The target is a bacterial nucleotidyl transferase of the AbiEii/AbiGii toxin family.

Target sequence: MQILTKLQEEMLKIFGSTQESNLFHLTGGTALAAFYLRHRLSKDLDFFTGEEEIIGYFGERLKGNLEAIGIKTQTIRKFKSFFEILASKEEMNVPIHIALDSPFRFEEPQETSFGVRVDSLMDIATNKLLTVFGRFEPRDFVDVFFLIKEKFSMEQLIEKSKLKDPGLDEYYLAIAFHRAKELPDDISKFPVTMVKPFDIKEMKDYFVSQALSILDKAKEKGK

Starting minibinder sequence: MVLKFVKKYKEIVEKNKGKDEEEILEILIKTPEFSEYRKFYKKKKGKIDKRFLKRFLARFLFF

Here is the predicted structure of the unmutated complex.
Amino acid sequence: MQILTKLQEEMLKIFGSTQESNLFHLTGGTALAAFYLRHRLSKDLDFFTGEEEIIGYFGERLKGNLEAIGIKTQTIRKFKSFFEILASKEEMNVPIHIALDSPFRFEEPQETSFGVRVDSLMDIATNKLLTVFGRFEPRDFVDVFFLIKEKFSMEQLIEKSKLKDPGLDEYYLAIAFHRAKELPDDISKFPVTMVKPFDIKEMKDYFVSQALSILDKAKEKGK
Amino acid sequence: MVLKFVKKYKEIVEKNKGKDEEEILEILIKTPEFSEYRKFYKKKKGKIDKRFLKRFLARFLFF
């Protein structure tokens, strides 16, 4: 199954041909799914940059370029540090987020055939662990689960994530992992369209066990 | 704690649709949720200011 839709591919090409697009990189769930894991569908196009000052200017130029080829755009919110755009063609909607990135990165983004640079696997992976730590979204648990099954150990991912965000705390991470119990048990109610085989119970059990493991290690160190 | 802080940010943005980013951040930094988050970062020897918040919050909003 193809991860990117034709509309998403067209939008990536337009982004890549837009002046100063080399200051941005595609990241988030769509970058992870399309370029690394191929495990689920993903809708949003997330483009991050280290240059706050260009976000507004670039976003307006991007809207013009999309509209020039028949893709409607609507500004949802325009802040200095992020610009939310809803792109539409026919009945298909694609959210675009242009946002300021945190300053730390492990690897430079990689070139793609679309002309857009894509974020590195390690940088996406650490950011995904941090989203499990800092928000509650079923797709983030799925993403981290497949990352540790296919690419990294959980220990490696936690240690790398601490370098990216010193605020990552193992006690609160364990609490966040334990919240996996609150995720839906029924695939028909699970708000993620999977492309790979996926066992919800296996994932939920895994995160609960990791929460306990983190807490047990903390008690041993406190001896 | 981070979850509560991110939820509070989203609530403030929704309730204050006519305000710019600086105005939103000024409201956010006066909340108990921010105060708790800031104390946590001080224990980790981290610094939190509006510039840090702009870079931190995007991950949780969009990633």

All structures and binding effects described here were predicted by computation, and none was measured.

## Candidate 1

E21A, in the binder's second helix, was predicted to bind far worse. The glutamate had packed against target F79 and S81 and hydrogen-bonded to the S81 side chain and the backbone of K80 and S81. With alanine, no reliable binding pose emerged. Those hydrogen bonds probably outweighed any repulsion from nearby target E52. The starting design remained the template, the best design so far.

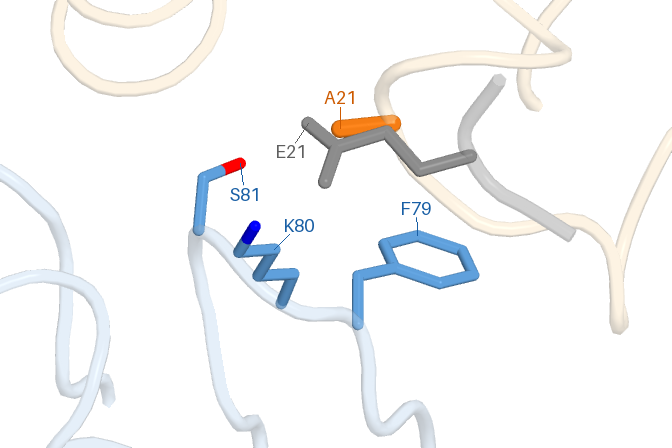
E21A beside target F79, K80 and S81, with the old side chain gray, the new one orange and target residues blue. Each close-up shows one of several predicted models, with close polar atoms joined by dashes; the text counts only contacts that most of the models share.

## Candidate 2

R59Y, F60D and F63H, at the end of the fourth helix and the C-terminus, made predicted binding much weaker and were discarded. Tyrosine kept a hydrogen bond to target N127 but lost arginine's salt bridge to D165. Aspartate gave up packing on target T131 and G134, and histidine left phenylalanine's pocket around target T27, F48 and T131 for D44 and R139. The whole binder shifted, so no single substitution could be blamed.

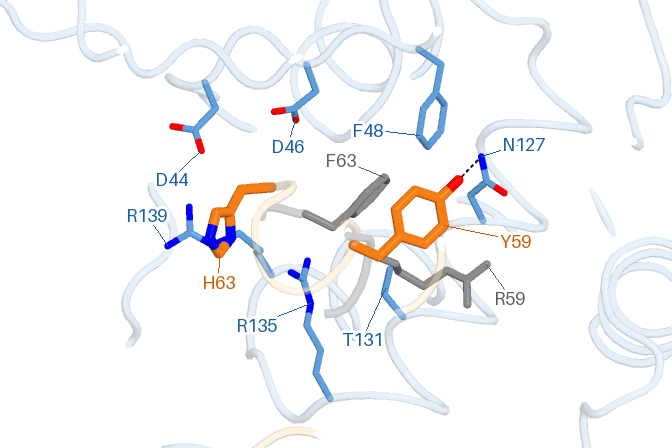
F63H and R59Y near target F48, N127, T131 and R135, with the old binder laid onto the new pose.

## Candidate 3

With L3Q, in the first helix, predicted affinity rose, and this candidate became the template. Leucine had only rested against target R135. Glutamine kept that contact and added hydrogen bonds to target R179 and the backbone of V132, F133 and R135. An amide can both donate and accept hydrogen bonds, which likely suited this stretch of exposed backbone.

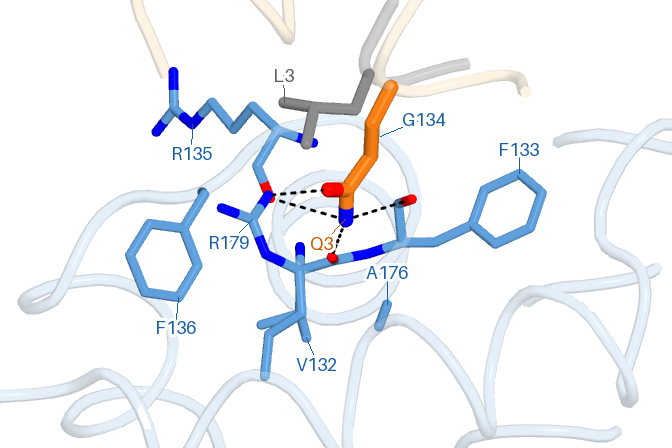
L3Q beside target V132 through F136 and R179.

## Candidate 4

Q3N, K19F and F56N together were strongly disfavored by the calculation, leaving the template unchanged. Asparagine 3 lost glutamine's hydrogen bonds and packed only on target G134. In the fourth helix, asparagine 56 gave up phenylalanine's packing on target S102, P103 and D165. Loop position 19 only grazed target F79 with either residue, so the other two changes were the likelier causes.

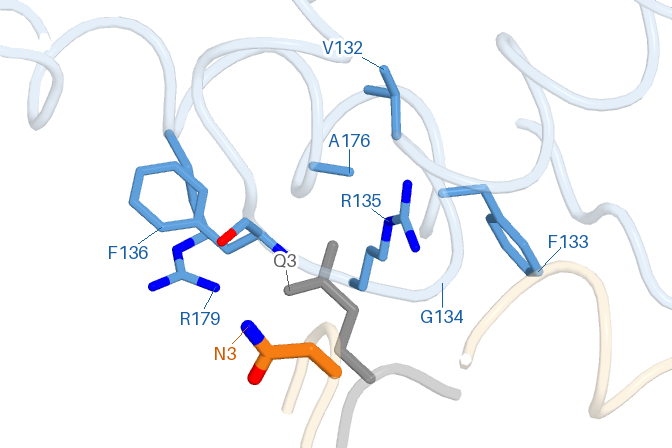
Q3N near target V132, F133, R135 and R179.

## Candidate 5

The pair V2G and R59Q was predicted to bind far worse and was dropped. In the first helix, glycine lost valine's packing on target F133. Glutamine 59 still hydrogen-bonded to target N127, but lost the bond to S102 and the salt bridge to D165. Glycine also tends to loosen helices, which might explain why binder Q3 lost its bond to the target F133 backbone.

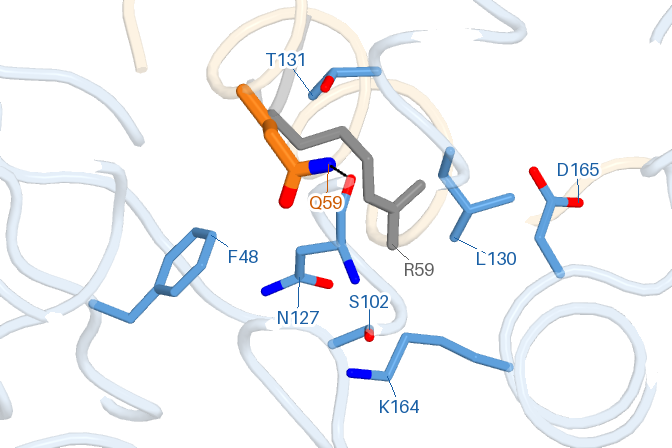
R59Q among target S102, N127, L130 and D165.

## Candidate 6

K44H, in the third helix, left predicted binding about the same, and lysine was retained. The salt bridge to target D169 gave way to histidine packing on target P166. Either the ion pair contributed little, as is common on solvent-exposed surfaces, or the new packing compensated.

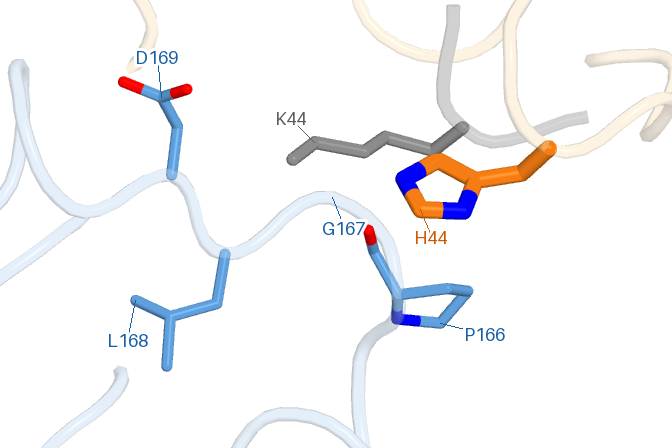
K44H beside target P166 through D169.

## Candidate 7

Q3N alone was computed to be unfavorable, so glutamine stayed. Asparagine carries the same amide on a chain one carbon shorter. It touched target G134 but made none of the hydrogen bonds to R179 or the surrounding backbone, apparently for lack of reach. The drop was smaller than in candidate 4, suggesting that K19F, F56N or both had added to that loss.

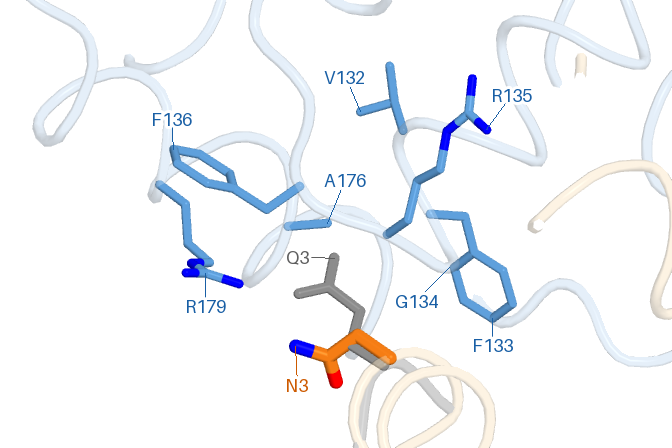
Q3N with target G134, R135 and R179.

## Candidate 8

Predicted affinity fell with Q3D, K19E and R55V, and none was kept. Aspartate 3 formed a salt bridge with target R179 but lost the backbone hydrogen bonds. In the fourth helix, valine 55 packed on target L100 through S102 without the hydrogen bonds made at that position before. Residue 19 still scarcely met target F79. The new charge pair evidently did not offset the combined losses.

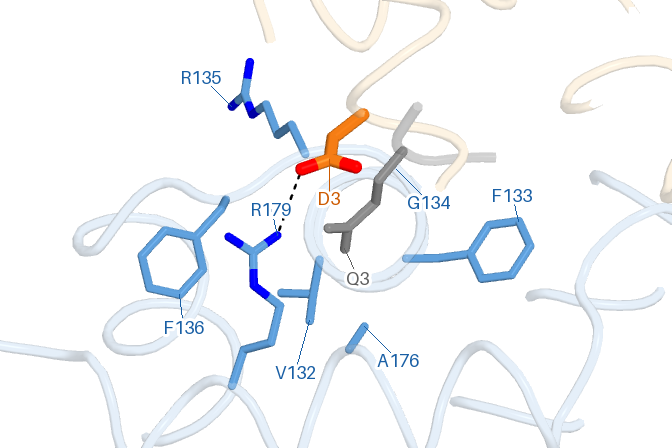
Q3D near target F133, R135 and R179.

## Candidate 9

The calculation neither favored nor disfavored R55Y with F63L, and the template stood. Tyrosine 55 packed on target D101, S102 and K164 and hydrogen-bonded to N127. Leucine 63 stayed in the terminal pocket against target T27, F48 and N127, though it touched fewer residues than phenylalanine had. Meanwhile, binder Q3 lost its hydrogen bonds to the target backbone, so gains and losses may have cancelled.

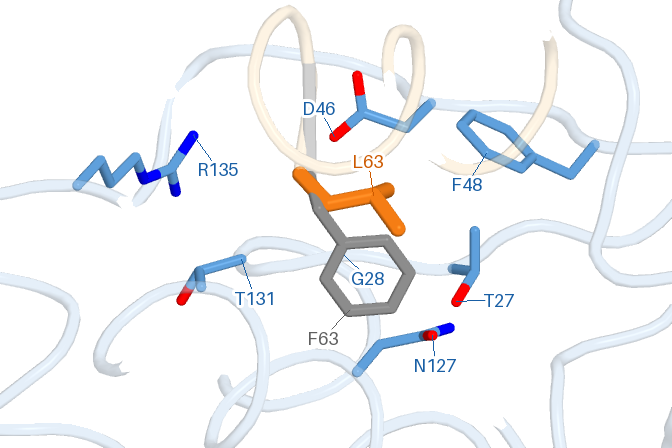
F63L among target T27, D46, F48 and N127.

## Candidate 10

Y41Q, in the third helix, made no appreciable difference to predicted affinity and was not adopted. Tyrosine had packed on target P166 and G167, whereas glutamine only brushed G167. The ring seemed dispensable here, although contacts also rearranged along the binder's fourth helix.

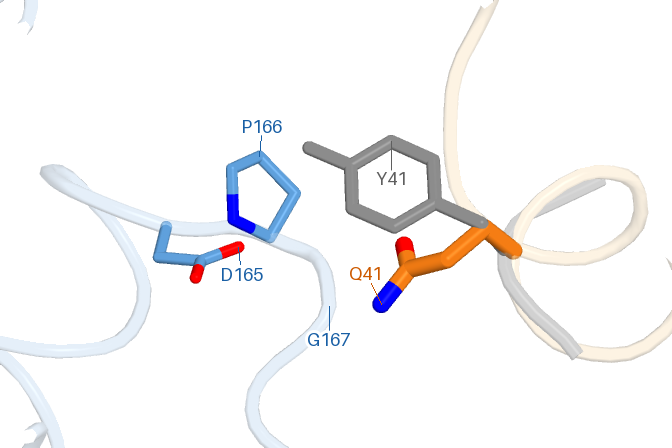
Y41Q beside target D165, P166 and G167.

## Candidate 11

Predicted binding held steady with D20L, in the loop before the second helix, and aspartate stayed. Both residues made only glancing contact with target F79. A hydrophobic side chain near an aromatic ring offers little unless the two actually pack together.

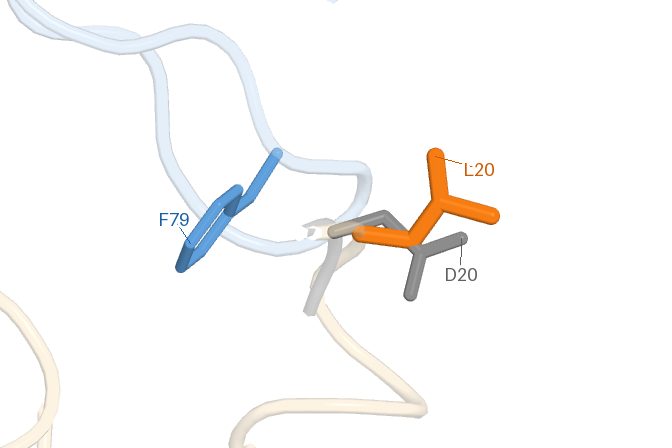
D20L near target F79.

## Candidate 12

G46I combined with F63L was predicted to bind better and became the template. In the loop after the third helix, glycine had made no lasting contact, while isoleucine packed on target P166. Leucine 63 occupied the terminal pocket and hydrogen-bonded through its backbone to target K128 and R135. The added nonpolar contact was a plausible source of the gain, but neither substitution was tested alone. The gain came even though binder R59 lost its salt bridge to target D165.

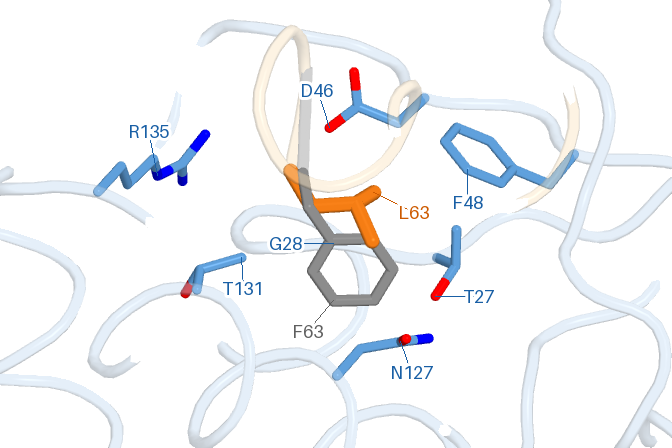
F63L with target T27, G28, D46, F48 and R135.

## Candidate 13

V13L, R55Y and F60M gave stronger predicted binding, and all three entered the template. In the first helix, leucine 13 kept valine's contact with target R77 and extended to F79. Tyrosine 55 lay along target L100 through P103, while methionine 60 preserved phenylalanine's contacts with target T131, G134 and R135. Binder R51 also gained contacts with target G50 and L100. Broader packing may have helped, though the credit could not be divided.

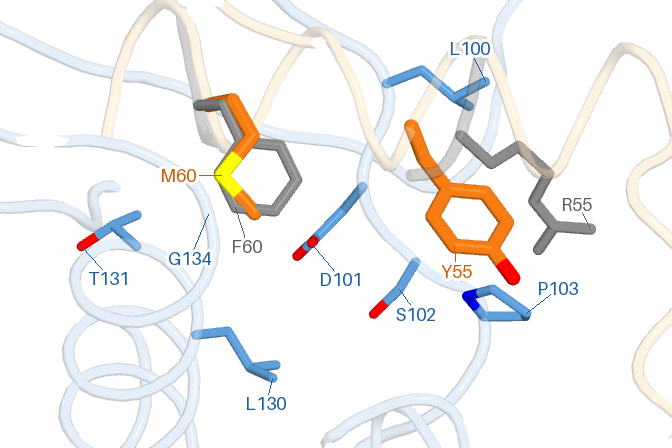
R55Y and F60M beside target L100 through P103, T131 and G134.

## Candidate 14

M1P, D49T and F52T had essentially no effect on predicted binding and were left out. At the N-terminus, proline packed on target Y172 as methionine had. Loop position 49 made no persistent contact either way, and threonine 52, in the fourth helix, lost only a faint touch on target D165. Little at the interface had changed.

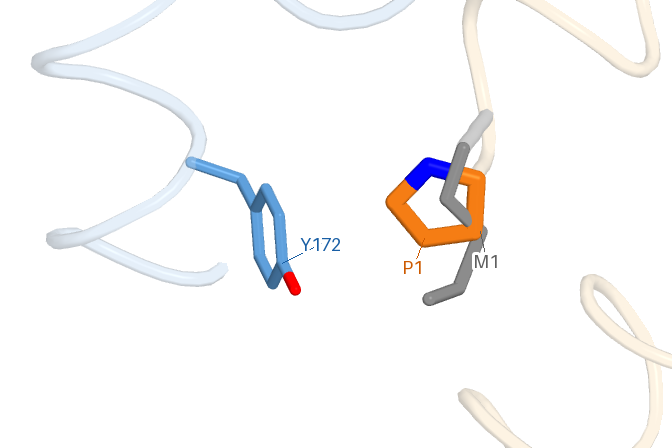
M1P against target Y172.

## Candidate 15

F56L was computed to be roughly neutral, so the template was unchanged. By now phenylalanine 56 only skimmed target D165, and leucine did the same. Its earlier packing on target S102 and D165 had receded in candidate 13, which probably left little to lose.

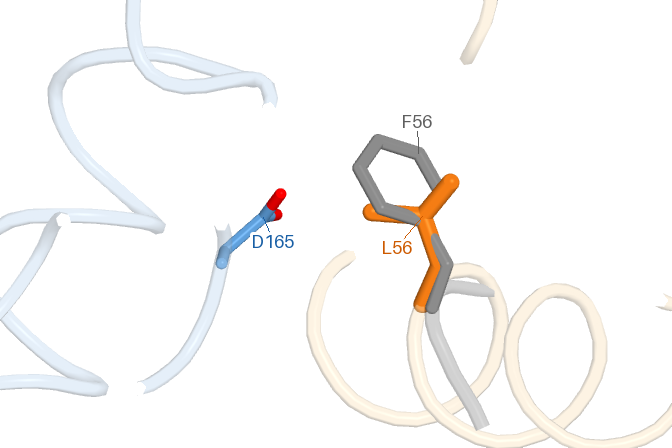
F56L near target D165.

## Candidate 16

Predicted binding was weaker with L13I and L63V, and both leucines stayed. Isoleucine 13 touched target R77 but no longer F79. Valine 63 packed on target F48 and T131, losing T27, D46, N127 and the backbone hydrogen bond to R135. Both replacements branch closer to the backbone than leucine and may have fitted less well, though their effects were not separated.

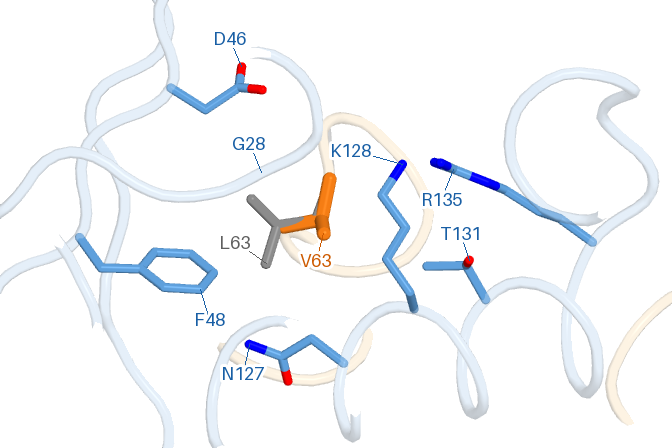
L63V among target D46, F48, N127, T131 and R135.

## Candidate 17

Predicted affinity fell sharply with Q3K and E21L, and the template was kept. Lysine 3 lost glutamine's hydrogen bonds and brought a positive charge close to target R179. Leucine 21 packed on target F79 and F82 but could not reproduce glutamate's bonds to K80 and S81. Both positions had been sensitive to single substitutions, so both probably contributed.

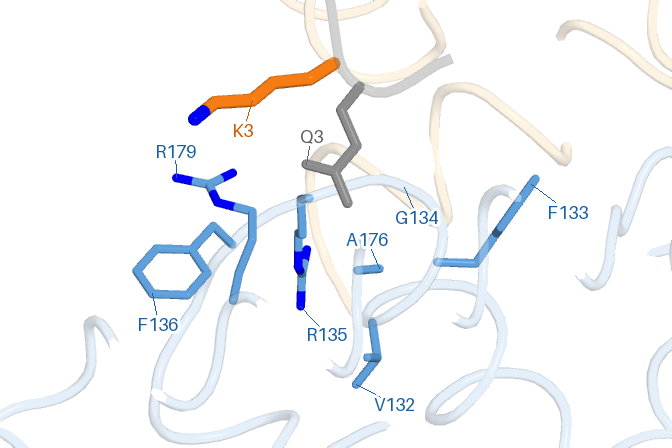
Q3K near target F133, R135 and R179.

## Candidate 18

F40L, Y55I and F62L were predicted to bind about as well as the template and were not carried forward. In the third helix, leucine 40 retained target D169 and Y172 but lost F133. Isoleucine 55 kept target L100 through S102, and leucine 62, in the fourth helix, kept target F82, E84 and H97 while losing F48 and A99. Aliphatic side chains seemed adequate, though new salt bridges from binder K43 to target D169 and binder R59 to target D165 may have compensated.

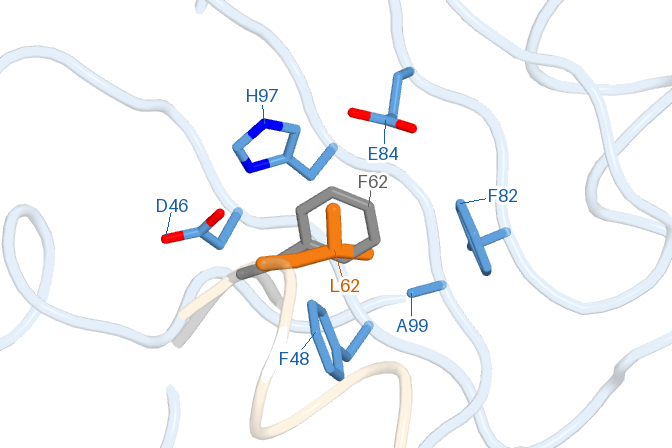
F62L near target F48, F82, E84, H97 and A99.

## The final design

Candidate 13 was the best overall. It carried L3Q, V13L, G46I, R55Y, F60M and F63L, had a confidently modelled interface, and was predicted to bind far better than the starting design.

Final sequence: MVQKFVKKYKEILEKNKGKDEEEILEILIKTPEFSEYRKFYKKKKIKIDKRFLKYFLARMLFL

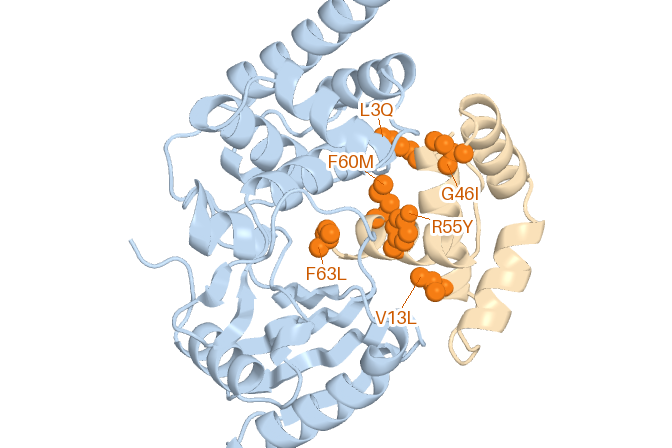
The final complex, with the target pale blue, the binder pale orange and side chains that differ from the start as orange spheres.

## What the target wants

The predictions most clearly favored two polar anchors on the binder. Position 3 needed glutamine, apparently for an amide long enough to reach target R179 and the backbone around F133. Position 21 needed glutamate, hydrogen-bonded to target K80 and S81.

The fourth helix and C-terminus carried much of the packing. The favored design had tyrosine 55 along target L100 through P103, methionine 60 on T131 and G134, and nonpolar residues at 58, 61 and 62 against F48 and F82. Leucine or phenylalanine suited the pocket at 63. Binder R59, hydrogen-bonded to target N127, appeared worth keeping, although it was only replaced alongside other changes. Leucine 13 on target F79 and isoleucine 46 on target P166 each belonged to a favorable combination.

The calculations disfavored shortening or charging position 3 and making position 21 nonpolar. Combinations with glycine at 2, asparagine at 56, aspartate at 60, or histidine or valine at 63 also fared worse. The changes tried at binder positions 1, 20, 41, 44, 49 and 52 left predicted affinity about where it was.